A tryptophan sits in a loop of this target, a DUF4144 family protein from Derxia, just past a short helix and among both greasy and acidic side chains. That patch is the site for our binder, a nanobody. The structures and outcomes that follow are all computed, from models judged at the interface, and none is measured.

The target sequence: MTRTPCWPGVLRQRGIDELLPVRDVGHWTSDLDFRHWRPHDGDCVIDSNGVVFDAVLPVSACPPAIVPRGDGSLMSLGKFSELVRRHLSMAGQCCVSKIELASFAEGIALVAQTAD

The starting nanobody: QVQLVESGGGLVQAGGSLRLSCAASGRTSRIKIVGWFRQAPGKEREFVAAIIWRVGSTYYADSVKGRFTISRDNAKNTVYLQMNSLKPEDTAVYYCAATSIFQRPIDIEEYYPYWGQGTQVTVSS

Structure prediction before any mutation:
């Protein structure tokens, strides 16, 4: 278990199909949207290895702290693939049901391509 | 970065109408929420209205509900605030604000990192 994500990763807001790409620690710590954001239960970052980090409020302001879920819970690649498919479907891409990810990094890259 | 510019403010008699515009530029494709806030002299800035960019859902403060309408024009990257039946109490500087991440609740000004310069609306009795 590590204290920090293996970037890049994606931020998942519970109940929202759109995923947000996070390129690196500098992006997370300096992006104005992340710095003004208040996380809710279930909001998390999934890193390049599939490790899940919960977004929680720090004692002081922004950005939210990201802490390993439990002792470093791993999201299955199958579950992550489903999240990416929902994101791409929301972005208007067709044939998303046929997407099978070979890695977390592949899914993160697809999210990054459609987030801009 | 997102830049916001308000326009359309001015002096109007009570009962009149104005339409404010908020033109967005920069990384506009990432905008999730655009809101309007206002600040009257000597008062704290307060929420007026917001629109969720992609789905078009709208939210209003109780004090303006039924009189104000927020809308958007995706092709122009512009959000409008149509203000009808204006009252002297609506006199304020009106600010457009935006965020590129979903926020709950939607009416907390601290959750919006991007702000315009403000446009003055003055309603005379």
């Amino acid at each position: 278990m590590t204290r920090t994500p293996c970037w890049p990763g994606v931020l998942r807001q519970r109940g929202i199909d759109e995923l947000l790409p996070v390129r690196d620690v500098g992006h997370w710590t300096s992006d104005l949207d992340f710095r003004h954001w208040r996380p809710h239960d279930g909001d998390c970052v999934i890193d390049s290895n599939g490790v899940v980090f919960d977004a929680v409020l720090p004692v002081s302001a922004c950005p939210p702290a990201i802490v390993p879920r439990g002792d470093g819970s791993l999201m299955s690649l199958g579950k992550f693939s489903e999240l990416v498919r929902r994101h791409l479907s929301m972005a208007g891409q067709c044939c998303v049901s046929k997407i099978e990810l070979a890695s977390f990094a592949e899914g993160i890259a697809l999210v990054a391509q459609t987030a801009d | 970065q997102v830049q916001l510019v308000e326009s359309g403010g001015g002096l109007v008699q009570a009962g009149g109408s104005l339409r404010l515009s908020c033109a967005a530029s920069g990384r506009t494709s990432r905008i999730k929420i655009v809101g309007w806030f206002r600040q009257a002299p000597g008062k704290e800035r307060e929420f007026v209205a917001a629109i969720i960019w992609r789905v078009g859902s709208t939210y209003y403060a109780d004090s303006v509900k039924g009189r104000f309408t927020i809308s958007r024009d995706n092709a122009k990257n512009t959000v409008y605030l149509q203000m009808n039946s204006l009252k002297p109490e609506d006199t304020a500087v009106y600010y457009c604000a935006a965020t590129s991440i979903f926020q709950r609740p939607i009416d907390i000004e601290e959750y919006y990192p991007y702000w315009g310069q403000g446009t003055q609306v003055t309603v005379s009795s």

Numbering runs sequentially along each chain, without an antibody scheme. The tryptophan is the target's W37, and the helix carries its L32, D33, F34 and H36. The nanobody's CDR3 loop lies across this region, while its CDR1 offers positive charges to the target's E18 and D116. Every change is made in the nanobody, and each step is compared with the working design, the best one so far.

Problem. What happens with P113A, which trades a CDR3 proline for alanine?

Solution. The design ranks worse, and the change is dropped. Alanine touches the target's L32, D33 and H36 just as proline does, so the contacts do not explain the result.

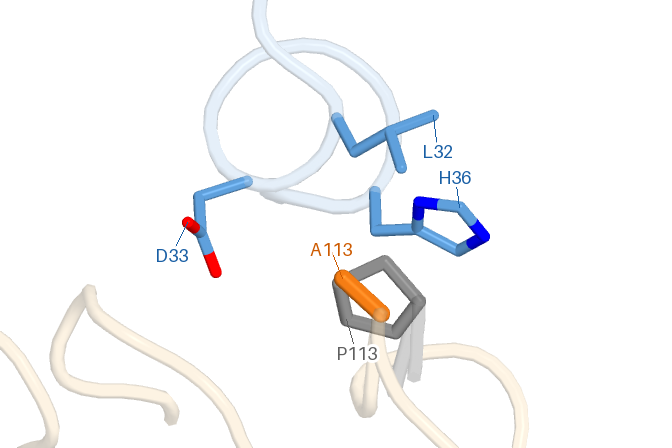
P113A beside the target's L32, D33 and H36, with the old side chain gray, the new one orange and target residues blue. Dashes in these pictures mark polar contacts in a single prediction; only those that persist from model to model count as bonds in the text.

Problem. How does S100R fare, putting a long, positive side chain into CDR3?

Solution. It ranks better and becomes the working design. Serine rests against the target's D33 and hydrogen bonds to it through the backbone. Arginine forms salt bridges with both D33 and D116, so its reach and charge probably suit these acids. CDR1 adjusts too: the binder's S29 gains a hydrogen bond to D116, and its R30 engages the target's E18 and the backbone of T114, though a few contacts elsewhere fade.

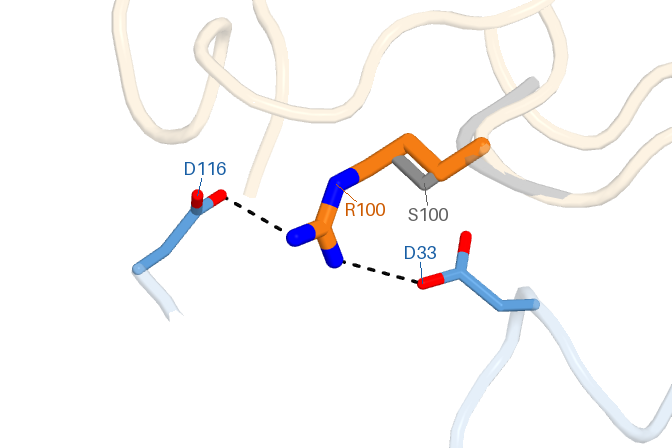
S100R with the target's D33 and D116.

Problem. What if R27K, in CDR1, is combined with P113A?

Solution. Predicted binding is weaker, and the working design stands. The binder's R27 forms a salt bridge with the target's D116, which the shorter lysine only grazes. Alanine keeps proline's contacts with the target's L32 and H36. The lost bridge may matter, but the two changes share the result.

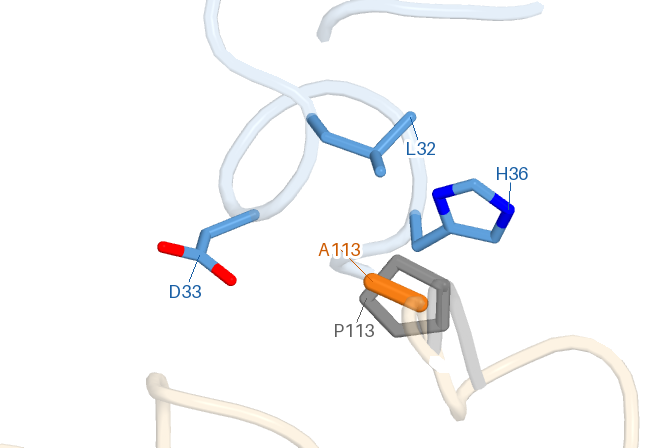
P113A with the target's L32, D33 and H36.

Problem. Now take R27K and P113A together with T99M, in CDR3. Where does that rank?

Solution. It ranks higher, and all three changes are carried forward. Only T99M separates this step from the previous one, so methionine makes the difference in this setting. Yet neither threonine nor methionine keeps a steady contact with the target. The effect may be indirect, through the shape of CDR3: the binder's Q103 regains a hydrogen bond to the backbone of the target's H36.

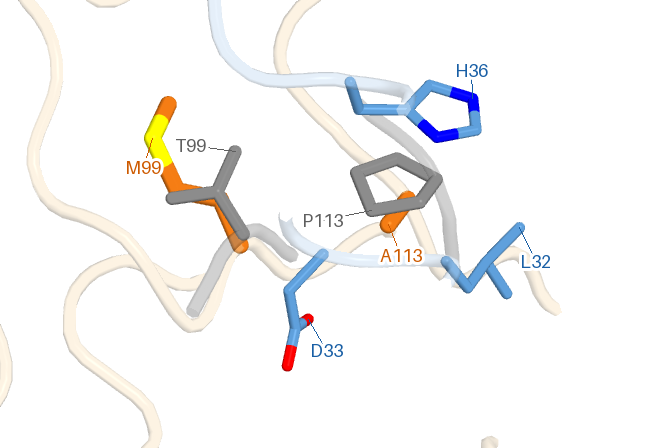
P113A and T99M, with the target's L32, D33 and H36.

Problem. What comes of enlarging neighbouring CDR3 residues with I101F and F102Y?

Solution. The pair ranks far worse and is set aside. The binder's I101 nestles among the target's L20, D33, F34 and W37, and phenylalanine touches these plus L11 and Q13. At 102, tyrosine still meets the target's I16 but loses the backbone hydrogen bond to Q13. Extra bulk may displace the loop, though we cannot say which change is responsible. Touching more residues need not mean fitting better.

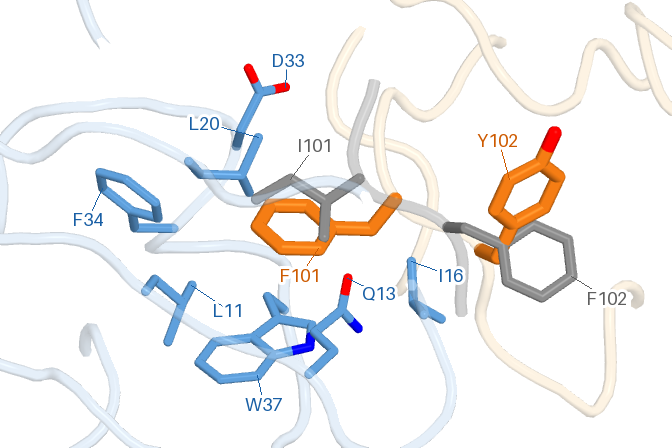
I101F and F102Y amid the target's L11, Q13, I16, L20, D33, F34 and W37.

Problem. Q103T swaps one polar CDR3 side chain for another. What follows?

Solution. The design ranks lower, so glutamine stays. Glutamine lies against the target's W37 and hydrogen bonds to the backbone of H36 and R38 on either side. Threonine gives all that up and simply rests against R38. It is probably too short to reach the same backbone groups.

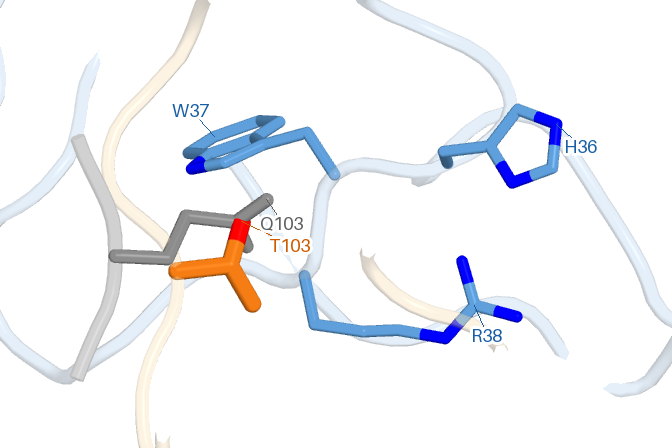
Q103T with the target's H36, W37 and R38.

Problem. How does the design respond to K32H, in CDR1?

Solution. Predicted binding is much weaker, and lysine is retained. Its salt bridge with the target's E18 gives way to a hydrogen bond from histidine, and the binder's R30 slips off the target's D116. Histidine is mostly uncharged at neutral pH, which suggests that E18 favors a full positive charge opposite it.

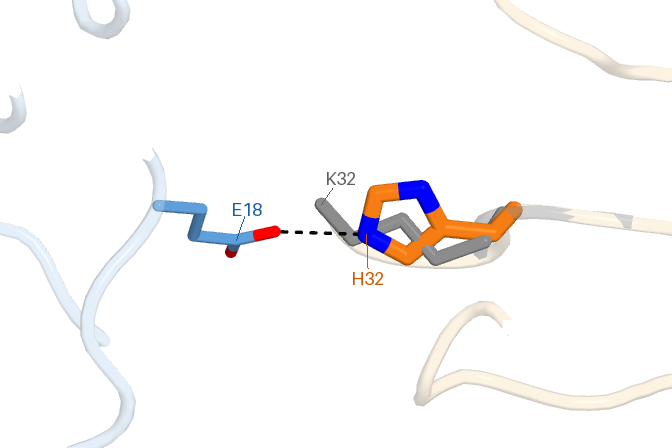
K32H facing the target's E18.

Problem. And what about R30Y, an aromatic ring in the same loop?

Solution. This ranks far lower and is discarded. Tyrosine preserves the hydrogen bond to the backbone of the target's T114 and the contact with A115. It loses arginine's salt bridge with E18 and its contact with D116. Between these acids, a neutral ring seems a poor substitute for a flexible, positive side chain.

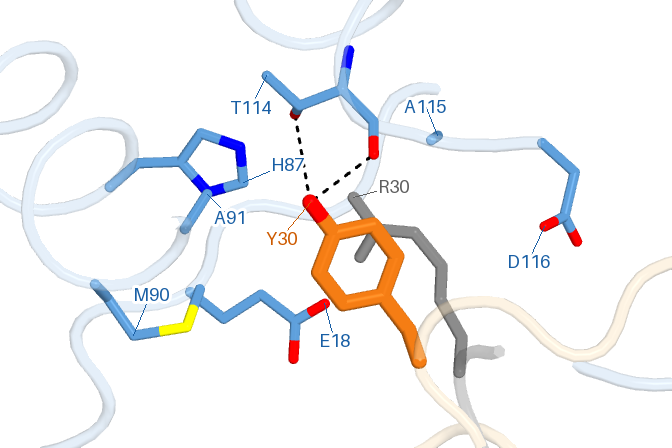
R30Y near the target's E18, T114, A115 and D116.

Problem. What do F102I and Y114K, both in CDR3, do together?

Solution. They rank far worse, and neither is kept. In the working design, the binder's F102 meets the target's Q13 and I16, while its Y114 covers the target's L32 and D33 and hydrogen bonds to the latter. The variant cannot be placed reliably on the target, so there are no new contacts to read. Either lost ring could matter.

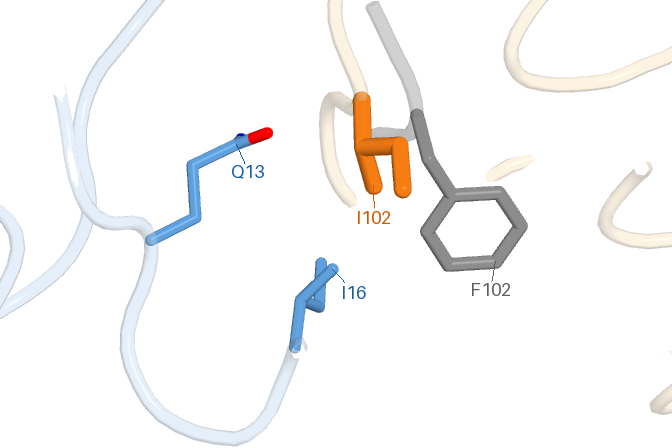
F102I with the target's Q13 and I16.

Problem. Where do R30G in CDR1, and I101E and E110I in CDR3, leave us?

Solution. The variant ranks much lower, with no trustworthy model of the complex, and we keep the working design. Glycine removes the side chain that pairs with the target's E18. Glutamate brings negative charge to a largely greasy spot beside the target's D33. Both are plausible causes, while the binder's E110 only brushes the target's H36 to begin with.

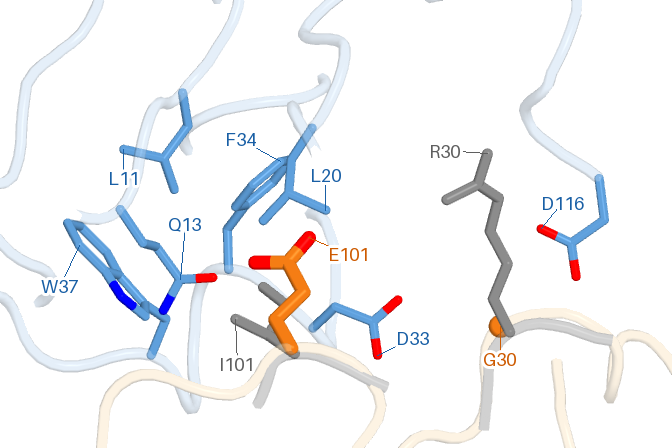
I101E and R30G laid onto the earlier design's pose, with target residues including L20, D33, F34, W37 and D116.

Problem. What is the effect of I108T with Y112F, both in CDR3?

Solution. Predicted binding is stronger, and both changes join the working design. Position 108 has no lasting contact with the target before or after, and either ring at 112 only skims the target's H36. The contacts offer no explanation, and we cannot credit one change over the other.

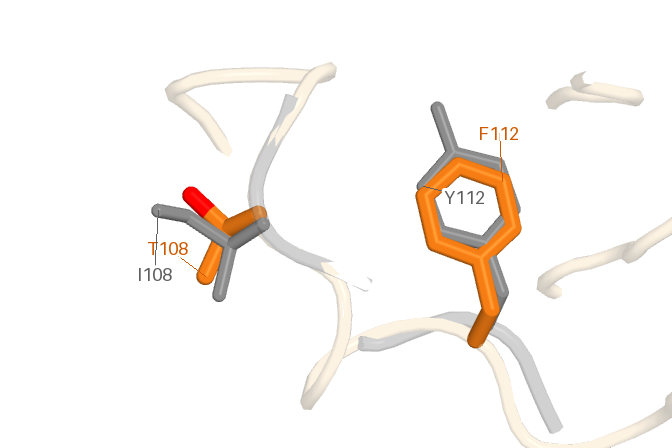
Y112F and I108T, with no target residue close enough to be drawn.

Problem. I101V shortens a CDR3 side chain by a single carbon. What does that do?

Solution. The design ranks far worse, so isoleucine remains. Valine still reaches the target's L20 and D33 but loses F34 and W37. Because this change comes alone, it is our clearest evidence on the position: filling the space up to those aromatic rings appears to matter a great deal.

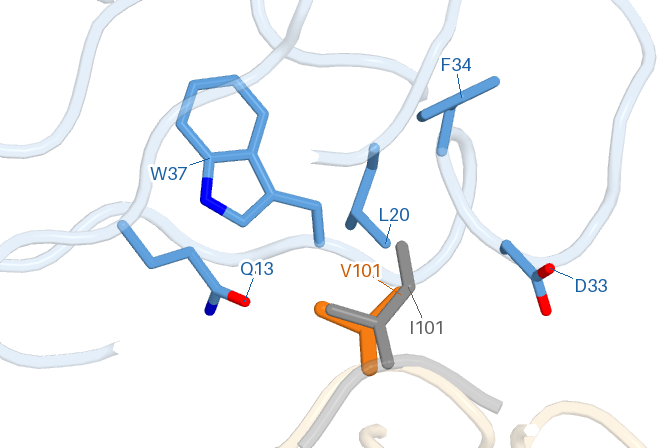
I101V among the target's Q13, L20, D33, F34 and W37.

Problem. How do R30L in CDR1 and Y111H in CDR3 fare as a pair?

Solution. They rank far lower and are left behind. The binding arrangement becomes uncertain, so we can reason only from what is removed. Leucine cannot reproduce arginine's salt bridge with the target's E18. The binder's Y111 leans on the target's R38 and hydrogen bonds to H40, which the smaller histidine may not manage.

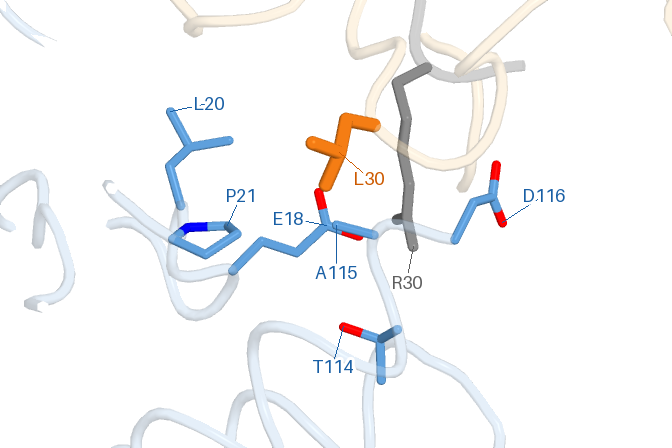
R30L near the target's E18, L20, T114, A115 and D116.

Problem. What happens when K27H in CDR1 accompanies I101K in CDR3?

Solution. Predicted binding is far weaker, no dependable pose emerges, and the working design holds. The binder's K27 has little contact with the target's D116 to lose. The likelier cause is I101K, which would put a charge among the target's L20, F34 and W37, though this step does not isolate it.

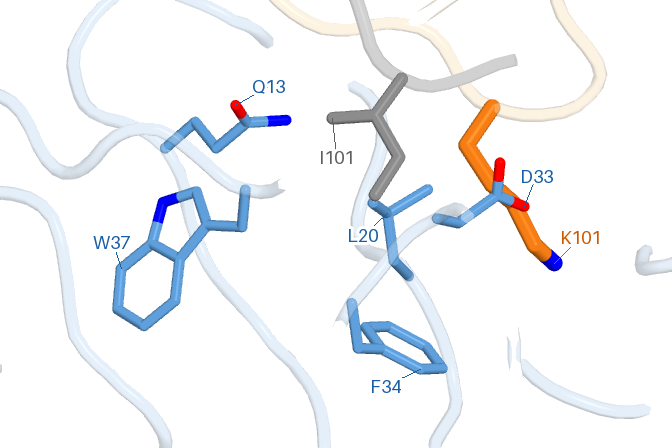
I101K with the target's Q13, L20, D33, F34 and W37.

Problem. What does Q103F bring, with an aromatic side chain in CDR3?

Solution. It ranks much worse and is dropped, with its placement on the target in doubt. A ring might seem a natural partner for the target's W37, but phenylalanine's side chain cannot hydrogen bond to the backbone of H36 and R38. Taken with Q103T, this suggests the position needs both length and a polar tip.

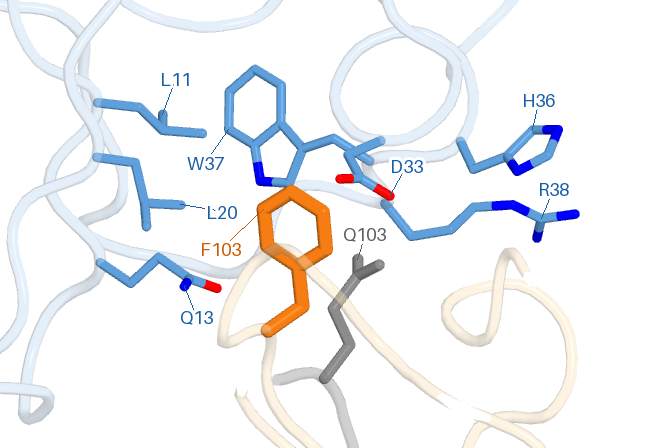
Q103F with target residues including H36, W37 and R38.

Problem. What is the outcome of Y111E with A113I, both in CDR3?

Solution. The pair ranks far lower and goes no further. Glutamate could in principle pair with the target's R38, yet it hardly reaches it, and tyrosine's hydrogen bond to H40 is gone. Isoleucine adds a contact with the target's D33, while the binder's R100 loses its salt bridge with D116. The lost ring, the added bulk or both may unsettle the loop.

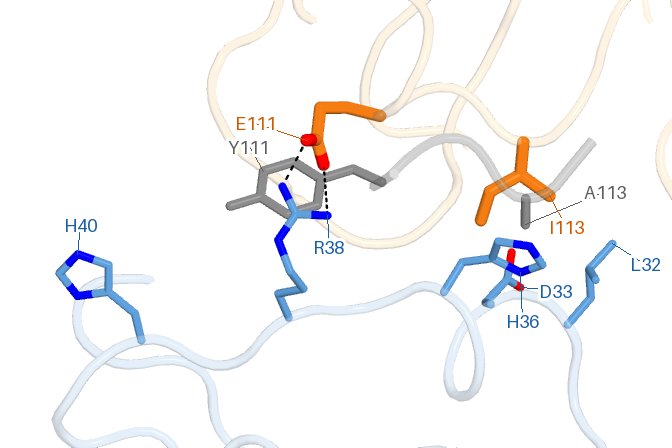
A113I and Y111E with the target's L32, D33, H36, R38 and H40.

Problem. How does CDR3 take I101Y, A113T and Y114D at once?

Solution. The result ranks far worse, without a credible bound structure, and none of the changes is adopted. Tyrosine may crowd the space that isoleucine fills. Aspartate replaces the ring lying over the target's L32 and D33, and could repel D33. Threonine adds bulk where alanine meets the target's L32 and H36. Their effects cannot be separated.

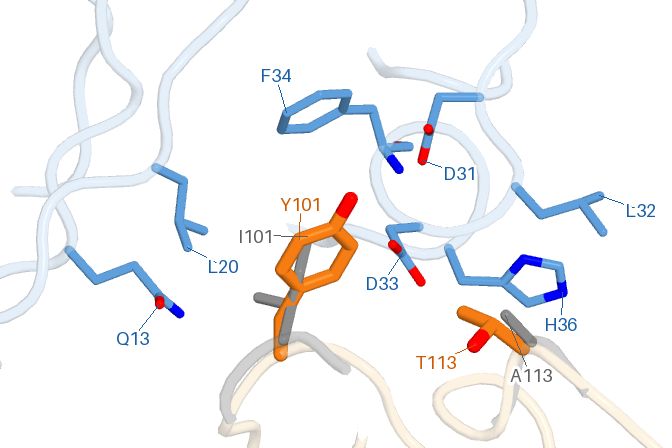
I101Y and A113T laid onto the earlier design's pose, with target residues including L20, L32, D33, F34 and H36.

Problem. What if K27R and F112Y restore starting residues, alongside F102R in CDR3?

Solution. Predicted binding is weaker, and the working design is unchanged. Arginine at 27 recovers the salt bridge with the target's D116. Arginine at 102 keeps phenylalanine's contacts with the target's Q13 and I16, and tyrosine at 112 remains at the fringe of H36. These contacts do not account for the decline.

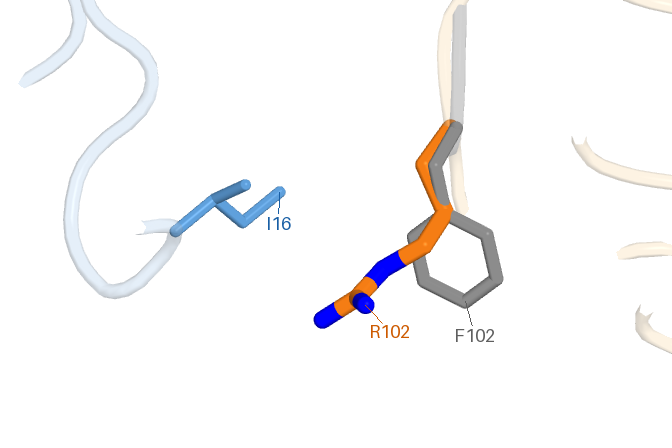
F102R beside the target's I16.

The best design overall carries R27K, T99M, S100R, I108T, Y112F and P113A. It ranks far better than the start, and its interface is predicted with confidence.

Its sequence: QVQLVESGGGLVQAGGSLRLSCAASGKTSRIKIVGWFRQAPGKEREFVAAIIWRVGSTYYADSVKGRFTISRDNAKNTVYLQMNSLKPEDTAVYYCAAMRIFQRPIDTEEYFAYWGQGTQVTVSS

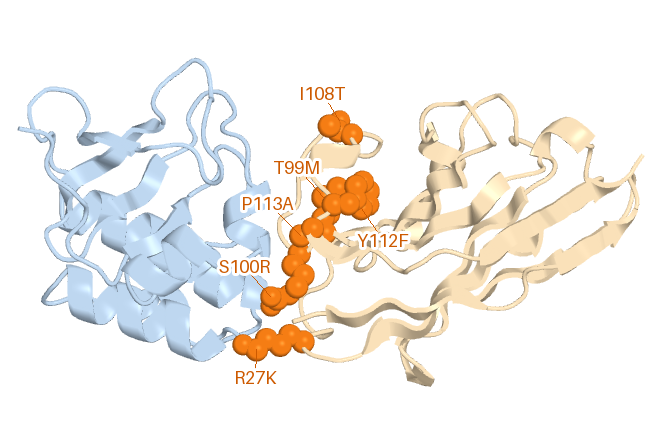
The whole final complex, with the target pale blue, the binder pale orange and the side chains that differ from the start as orange spheres.

So what does this target want from a binder? The predictions favor isoleucine at 101, filling the space among the target's L20, F34 and W37, and glutamine at 103, reaching the backbone on either side of W37. They favor positive side chains opposite the acids: the binder's R30 and K32 for E18, and its R100 for D33 and D116. The binder's F102, Y111 and Y114 complete the interface, and their rings seem worth keeping, though they are only ever changed in company. Methionine at 99, and threonine at 108 paired with phenylalanine at 112, are favored despite little or no direct contact.

The same predictions argue against giving up the charge at 30 or 32, making 103 short or greasy, and shrinking 101. On the less direct evidence of combined changes, they also discourage an aromatic ring or a charge at 101.